# Changing an antibody against a HicB-like antitoxin

The target is a HicB-like antitoxin of toxin-antitoxin system domain-containing protein from the Terrabacteria group.

Target sequence: MRRFAVVLTPDLQDGGYVVTVPSLPGCVTEGDTVEEALANAKDAIALYLQYLNDKGEVPPLDPQSIVATVEVD

Starting antibody Fv, with the heavy chain (HC) and light chain (LC) each numbered sequentially: VH: QVQLVQSGAEVKKPGSSVKVSCRASGGTFNNKPVSWVRQAPGQGLEWMGGILLSLDAIHYAQKFQGRVTITADASTSTAYMELSSLRSEDTAVYYCARSRRNVVIVPGNWKAPFDYWGQGTLVTVSS VL: AIRMTQSPSSVSASVGDRVTITCRASQSIISFLAWYQQKPGKAPKLLIYSASRLESGVPSRFSGSGSGTDFTLTISSLQPEDFATYYCQQYVIYPFTFGPGTKVDIK

This is the structural model for those sequences.
């Protein structure tokens, strides 16, 4: 079982959430709710990993990402 | 609520071209793929290709490669499909369809179902 | 291109019947499978996406299941407005492809 950090960002124009996967560049999906967005993210990650495998590339190992916020002016 | 309104029915002669328009209203346009799907009389559905403007990505089904051109104009929220060298077997209803649930995987690919459809445009190719 | 097949090609059924339609892909499409309903003279309407997720506004009598290559659409209690043609579609590998359709007629 591999784990991937995901970031859900509210879509102010269309509603719901856009999901990005920091360790998988270009892996993006959406969902109307947090639950749907996370479910769609699982599907997107699975497809991305299959794409990497088909190209003979090695996916990132369990990256153990940390998500934080910082303040700026 | 997204609406897709297509241009009207057309009658064309073999060897000519047709350009069908699809104007979207409601929701965002640039970051949602728009596809073209046709249906010959009494037949099933056939994907022709699609465009995602935000990624400058265009994909065509190989069957139509070389005869179909898909474009879009963000300022008018309008997508276009032009099919050249028309034959009688190109007689069909042509639909535009939008996807709101996309999966964007580098490079420039999307994987999404069609959640909104235009009303369809009948193109008849006959002498 | 991924070949999609559907079974049966048609079914005659009565209001209240349970109807099951199957769809098979020629290679794994994971769960990137949609179901559409189309009535004569109308555009298709999305019912199910991601194999099992109900599109907003679609009655709960519709359900989808399956993954990989074998998928099922079920209508638990057929209503008069459900007489239509149903198409499956894969949306994982270009060109996106549709099944040949299953027509549900009144018995």
């Amino acid at each position: 079982m591999r784990r991937f950090a995901v970031v859900l960002t509210p879509d102010l124009q269309d509603g719901g959430y856009v999901v990005t996967v920091p360790s998988l560049p270009g892996c993006v999906t959406e969902g109307d709710t947090v639950e749907e967005a996370l479910a769609n993210a699982k599907d997107a990650i699975a497809l991305y990993l299959q794409y990497l495998n088909d190209k003979g590339e090695v996916p990132p190992l369990d990256p153990q990402s940390i998500v934080a916020t910082v303040e700026v002016d | 609520q997204v609406q897709l309104v297509q241009s009207g029915a057309e009658v064309k002669k073999p060897g000519s071209s047709v350009k069908v328009s699809c104007r979207a209203s409601g929701g965002t346009f640039n970051n949602k793929p728009v596809s073209w799907v046709r249906q010959a009389p009494g037949q099933g559905l056939e994907w022709m290709g699609g465009i995602l403007l935000s990624l400058d990505a265009i994909h065509y089904a190989q069957k139509f490669q070389g005869r179909v051109t898909i474009t879009a104009d963000a300022s008018t929220s309008t997508a276009y499909m032009e099919l050249s060298s028309l034959r009688s077997e190109d007689t069909a209803v042509y639909y535009c369809a939008r996807s709101r649930r996309n999966v964007v995987i580098v490079p420039g690919n999307w994987k999404a179902p069609f959640d909104y459809w235009g009303q369809g445009t009948l193109v008849t190719v006959s002498s | 291109a991924i070949r999609m097949t559907q079974s049966p090609s048609s079914v005659s059924a009565s209001v209240g019947d349970r109807v099951t339609i199957t769809c098979r892909a020629s290679q794994s499409i994971i769960s990137f499978l949609a179901w559409y309903q189309q009535k004569p003279g109308k555009a298709p309407k999305l019912l199910i996406y991601s194999a099992s997720r109900l599109e907003s506004g679609v009655p709960s009598r519709f359900s989808g299941s399956g993954s990989g290559t074998d998928f099922t659409l079920t209508i638990s209690s057929l209503q008069p407005e459900d007489f239509a043609t149903y198409y499956c579609q894969q949306y994982v590998i270009y060109p996106f492809t549709f099944g040949p359709g299953t027509k549900v007629d009144i018995k």

Every structure and binding outcome here comes from computation, and none from experiment.

## 1. LC I30N

LC I30, in CDR-L1, rests against L47 on a target helix. Would the LC I30N variant be a stronger or a weaker candidate for binding than the starting design?

Neither; it is predicted to be about equivalent. The asparagine makes no lasting contact with the target, which suggests that this hydrophobic touch contributes little. The starting design remains the template, the best design so far and the one on which the next change is made.

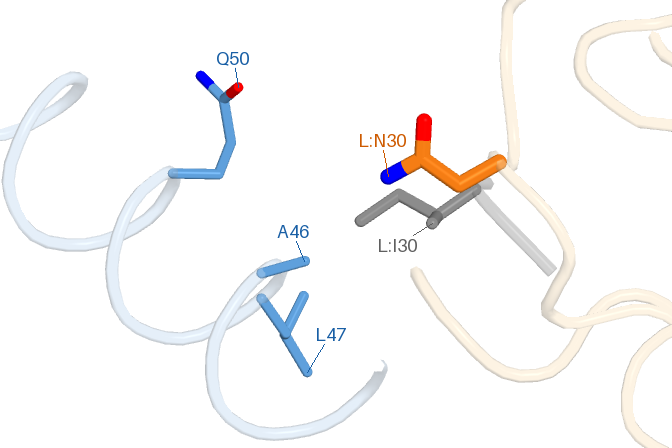
LC I30N beside target A46, L47 and Q50, with the old side chain in gray, the new one in orange and target residues in blue. The close-ups each come from a single predicted structure, whose polar contacts are dashed; the discussion ignores those that don't recur across predictions.

## 2. HC R101L

HC R101, in CDR-H3, lies against target D32 and forms a salt bridge with it. What is the binding outcome of HC R101L?

A predicted reduction, so the template keeps its arginine. The leucine cannot be placed reliably in the modelled complex, leaving its contacts unknown. A likely explanation is that an uncharged, greasy side chain has no way to replace the pairing with an aspartate.

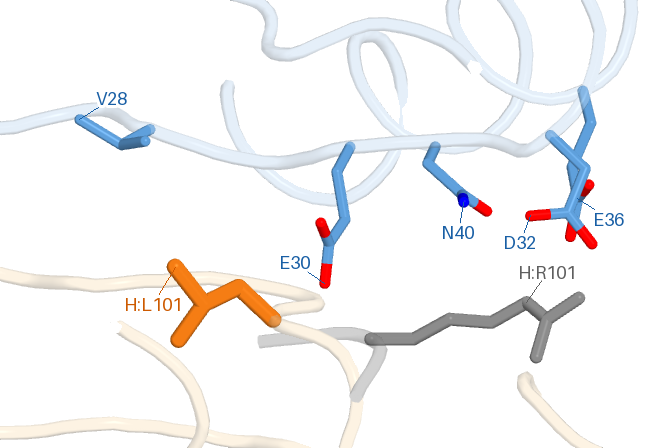
HC R101L with target V28, E30, D32, E36 and N40.

## 3. HC R100V and LC Y49H

HC R100, in CDR-H3, also forms a salt bridge with target D32, while the framework residue LC Y49 hydrogen-bonds to target E36. Were the binder to carry HC R100V and LC Y49H, how would it fare?

Likely on par with the template, which stays as it is. The valine only grazes target E30, and the histidine finds no stable partner. The backbones of HC N102 and V103 gain hydrogen bonds to target E30, while LC R53 loses its hold on target A39. Gains may offset losses, but the effects of the two changes cannot be separated.

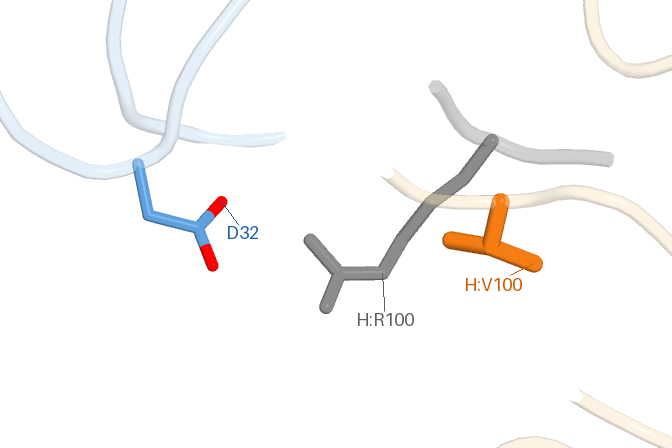
HC R100V with target D32.

## 4. LC V92M

LC V92, in CDR-L3, sits against target L47. Would the LC V92M variant be a stronger or a weaker candidate?

Neither; the two seem equivalent in the prediction, and valine stays. Methionine keeps the contact with target L47. Elsewhere, HC V106 comes to rest on target Y51, and LC R53 loses its hydrogen bond to the backbone of target A39. The position apparently has room for a longer nonpolar side chain without profiting from it.

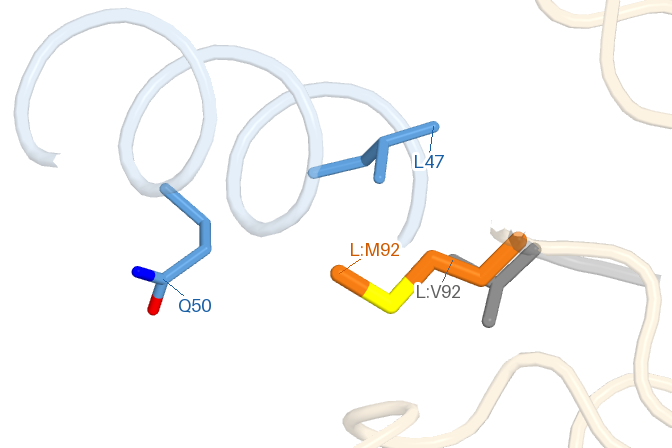
LC V92M with target L47 and Q50.

## 5. LC V92N

LC V92N replaces the same valine, next to target L47, with a polar amide. What does this do to binding?

It reduces predicted binding, and the change is dropped. The asparagine's placement is too uncertain for contacts to be read. Since valine and methionine serve about equally well, the position probably needs hydrophobic character more than an exact shape. A leucine side chain offers an amide nothing to hydrogen-bond with.

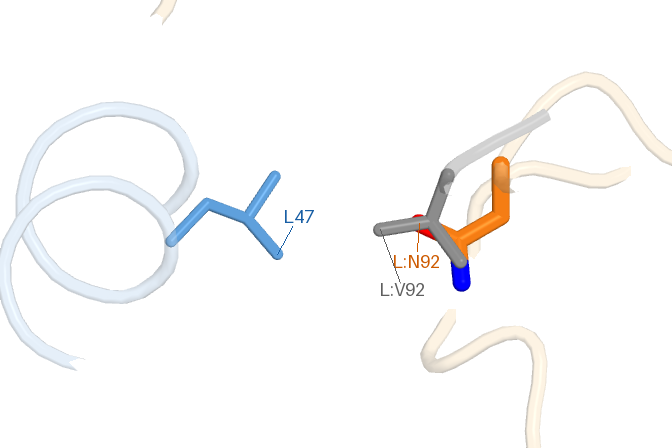
LC V92N with target L47.

## 6. HC K32F

HC K32, in CDR-H1, makes a salt bridge with target E30. How would a binder carrying HC K32F fare against the template?

Likely worse, so lysine is retained. The model gives no dependable position for the phenylalanine. Target D11, D14 and E30 make this neighbourhood acidic, and a bulky neutral ring is presumably a poor substitute for a positive charge there.

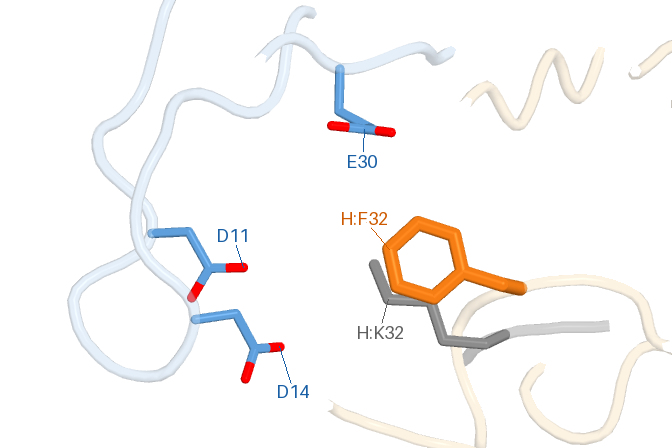
HC K32F with target D11, D14 and E30.

## 7. HC K32R

HC K32R exchanges that lysine, the partner of target E30, for arginine. Would this variant be a stronger or a weaker candidate?

Neither, by prediction, and the template is unchanged. The arginine's broad guanidinium group forms salt bridges with target D11, D14 and E30, while LC R53 loses its hydrogen bond to the backbone of target A39. Taken with the phenylalanine result, this suggests that positive charge is what counts and that additional partners bring little more.

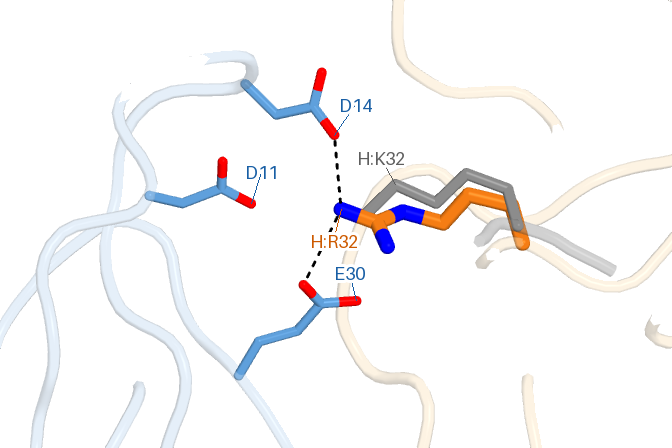
HC K32R with target D11, D14 and E30.

## 8. HC I105V

HC I105, in CDR-H3, only brushes target G26. What is the binding outcome of HC I105V?

No meaningful shift is predicted, and isoleucine stays. The valine nestles against V28, on a target strand, and their backbones share a hydrogen bond. These new contacts bring no evident benefit. Both side chains are hydrophobic and beta-branched, so they may suit a place alongside a strand equally well.

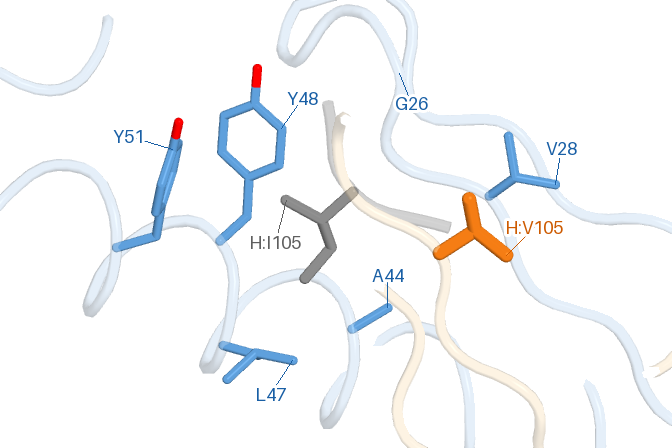
HC I105V with target G26, V28, A44, L47, Y48 and Y51.

## 9. HC A57S and HC P107L

HC A57, in CDR-H2, has no regular contact with the target, while HC P107, in CDR-H3, leans on target Y51. Were the binder to carry HC A57S and HC P107L, how would it fare?

Likely far better, and this variant becomes the template. The leucine lies against target Y48 and makes a main-chain hydrogen bond with the backbone of target G26. Earlier in the loop, HC N102 settles against target N40, and HC V103 meets target E30 through both close contact and a backbone hydrogen bond. The serine still has no steady partner on the target.

Proline lacks a backbone NH and restricts the chain's shape, so replacing it may let the loop fit along the target strand. That makes HC P107L the more plausible cause, although neither change is tested alone.

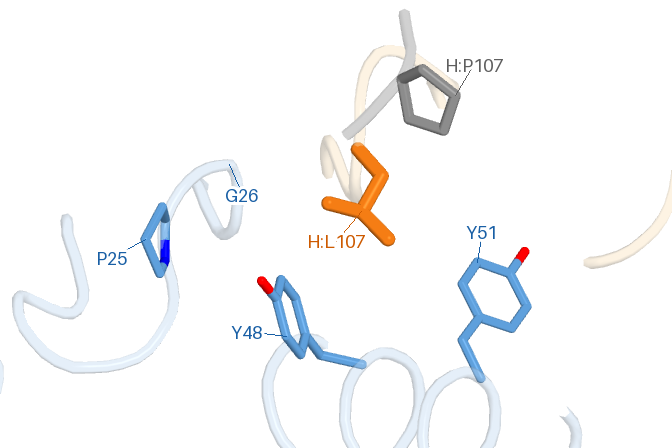
HC P107L with target P25, G26, Y48 and Y51.

## 10. HC V103G

In the new template, HC V103 of CDR-H3 presses on target E30, and its backbone hydrogen-bonds to target T29 and E30. Would HC V103G make a stronger or a weaker candidate?

Weaker, the prediction suggests, so valine remains. Glycine keeps only the bond to target T29. Also lost are the HC K32 salt bridge to target E30, the close fit of HC R101 against target D32, and the HC N102 hydrogen bond to target N40. Valine favors an extended backbone, and flexible glycine probably loosens this whole stretch.

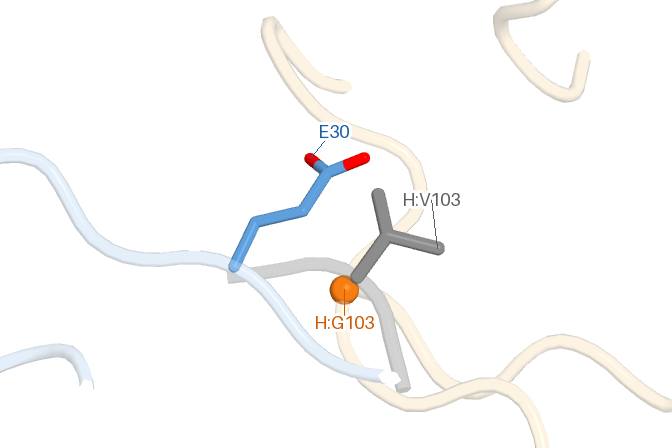
HC V103G with target E30.

## 11. HC K111R

HC K111, in CDR-H3, lies along target L47. What is the binding outcome of HC K111R?

A predicted improvement, and the change joins the template. Arginine lies along the same leucine and gains no new partner, so the contacts do not explain the result. Its flat guanidinium group may simply cover the surface better.

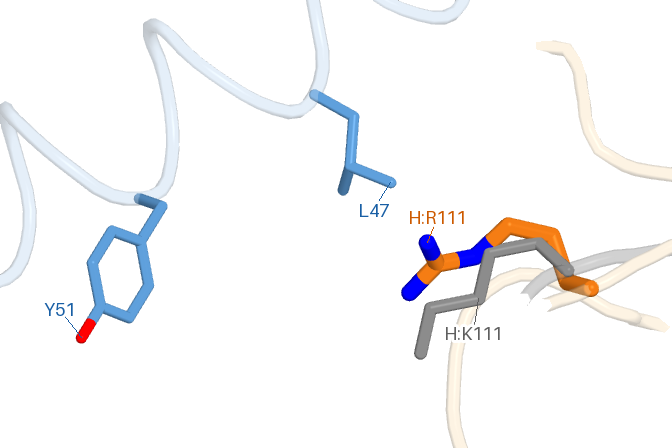
HC K111R with target L47 and Y51.

## 12. HC V104P and HC A112G

Within CDR-H3, HC V104 fits against target T29 and A44, while HC A112 makes no persistent target contact. How would a binder with HC V104P and HC A112G compare with the template?

Likely far worse, and neither change is kept. Proline touches target A44 but not T29, and the glycine remains unengaged. HC V103 loses its backbone hydrogen bond to target T29, HC N31 loses its bond to target D14, and HC R101 trades its close fit on target D32 for one on D14. Proline may distort the segment beside the strand, and glycine may slacken the loop, but their shares of the loss are unknown.

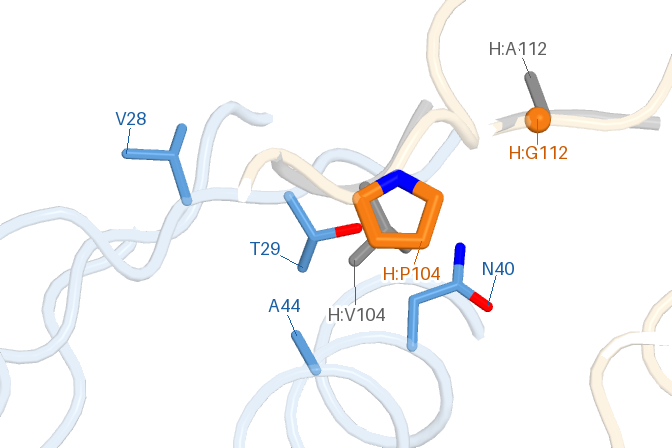
HC V104P and HC A112G with target V28, T29, N40 and A44.

## 13. LC S31F

LC S31, in CDR-L1, makes only glancing contact with target D43. Would the LC S31F variant be a stronger or a weaker candidate?

Weaker, as modelled, so serine stays. The phenylalanine likewise just skims target D43. LC S50 gains a hydrogen bond to that aspartate, while HC N31 loses its bond to target D14. The contacts give no clear cause, though a large nonpolar ring may be ill suited beside a carboxylate.

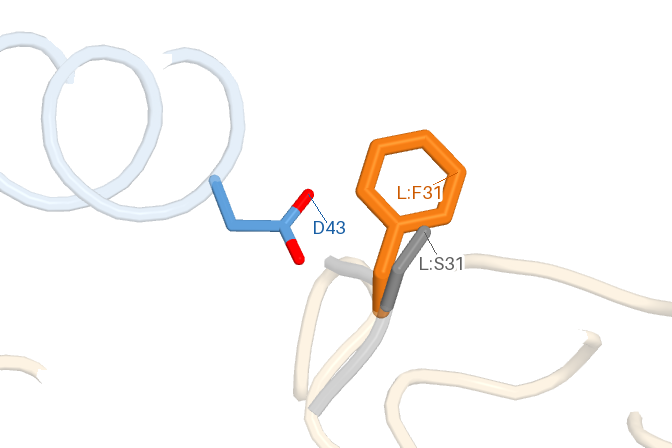
LC S31F with target D43.

## 14. HC L107G

HC L107 now rests on target Y48 and Y51 and bonds backbone to backbone with target G26. What does HC L107G do to binding?

It lowers predicted binding, and the template keeps leucine. Glycine has only faint contact with target G26 and Y51, and the hydrogen bond is gone. A backbone NH, which glycine has and proline lacks, thus seems insufficient. Leucine's fit against the tyrosines probably holds the backbone where it can bond.

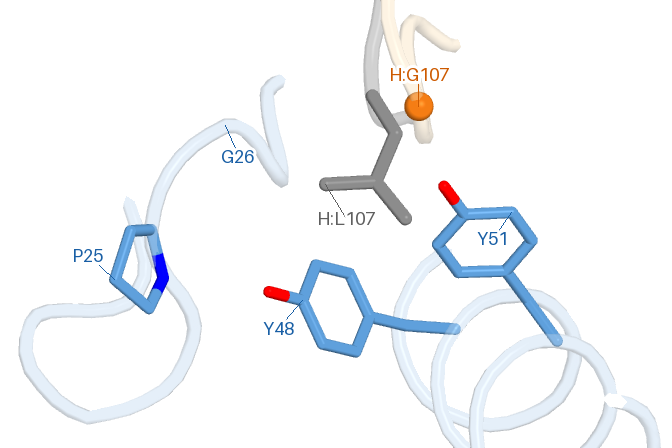
HC L107G with target P25, G26, Y48 and Y51.

## 15. LC E55Q

LC E55, in CDR-L2, has no sustained contact with the target. Were the binder to carry LC E55Q, how would it fare?

Likely better than the template, which it replaces. Glutamine also stays clear of the target, but HC R101 gains a salt bridge with target D11. Any effect appears to be indirect: removing a negative charge may ease the approach to an acidic surface or alter how CDR-H3 sits.

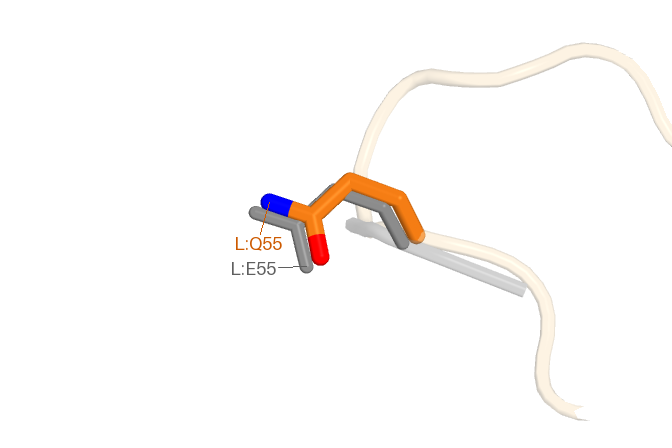
LC E55Q, with no target residue near enough to be drawn.

## 16. LC S50R

LC S50, in CDR-L2, lightly touches N40 and D43 on the target helix. Would LC S50R make a stronger or a weaker candidate?

Far weaker, according to the prediction, so the change is discarded. Arginine presses against target D43 and forms a salt bridge with it. However, HC N31 loses its hydrogen bond to target D14, and HC R101 loses both its salt bridge to target D11 and its bond to the backbone of target G31. The long side chain may act as a wedge, gaining a local charge pair at the expense of the HC's fit.

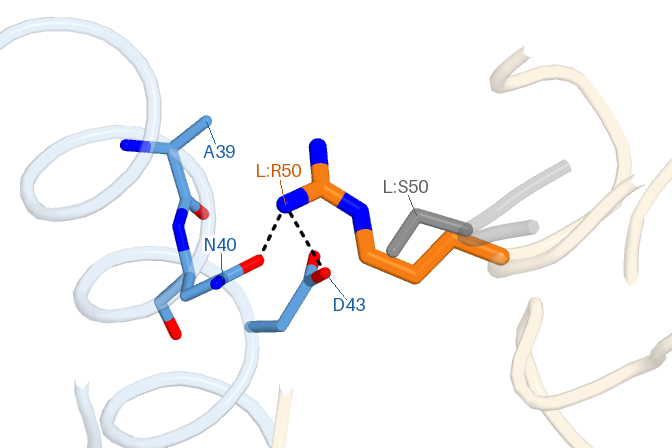
LC S50R with target A39, N40 and D43.

## 17. HC V104L

In the current template, HC V104 is tucked against target A44. What is the binding outcome of HC V104L?

A large predicted reduction, and valine is retained. Leucine reaches target D43 as well as A44, and hydrogen bonds appear from HC T28, LC S50 and LC R53 to target D14, D43 and A39, respectively. Meanwhile HC N31 loses its bond to target D14, LC I30 leaves target A46, and LC V92 leaves target L47. The space probably suits a compact, beta-branched residue, with leucine pushing the helix out of register. This reading also fits the proline variant.

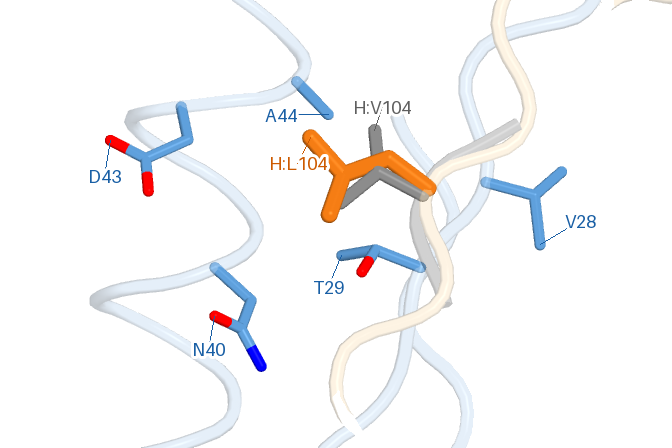
HC V104L with target V28, T29, N40, D43 and A44.

## The final design and what the target wants

The best design is variant 15, which carries HC A57S, HC P107L, HC K111R and LC E55Q. It is predicted to bind far better than the starting design, and its interface is modelled with confidence.

Final sequence: VH: QVQLVQSGAEVKKPGSSVKVSCRASGGTFNNKPVSWVRQAPGQGLEWMGGILLSLDSIHYAQKFQGRVTITADASTSTAYMELSSLRSEDTAVYYCARSRRNVVIVLGNWRAPFDYWGQGTLVTVSS VL: AIRMTQSPSSVSASVGDRVTITCRASQSIISFLAWYQQKPGKAPKLLIYSASRLQSGVPSRFSGSGSGTDFTLTISSLQPEDFATYYCQQYVIYPFTFGPGTKVDIK

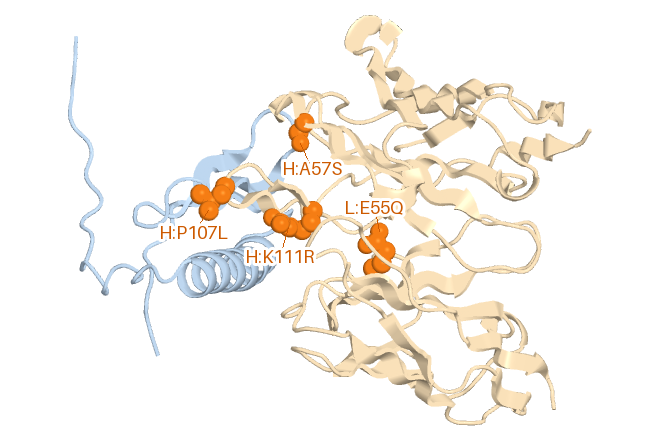
The whole final complex, with the target in pale blue, the binder in pale orange and side chains that differ from the start as orange spheres.

The predictions favor a CDR-H3 that runs along target G26 to E30, making backbone hydrogen bonds while laying hydrophobic side chains against the neighbouring helix. Of the residues tried, valine does best at HC 103 and 104, isoleucine or valine serves at HC 105, and leucine is preferred at HC 107, beside target Y48 and Y51. Around target L47, they favor a nonpolar residue at LC 92 and arginine over lysine at HC 111, whereas LC 30 tolerates asparagine.

The acidic patch of target D11, D14, E30 and D32 is best matched by positive charge, with lysine or arginine at HC 32 and arginine at HC 101. Neutral glutamine is also preferred to glutamate at LC 55, even without direct contact.

The predictions argue against hydrophobic replacements at HC 32 and 101, glycine at HC 103 or 107, leucine and possibly proline at HC 104, and bulky residues in place of the serines at LC 31 and 50. A new contact, even a salt bridge, seems worth having only if the rest of the interface stays seated.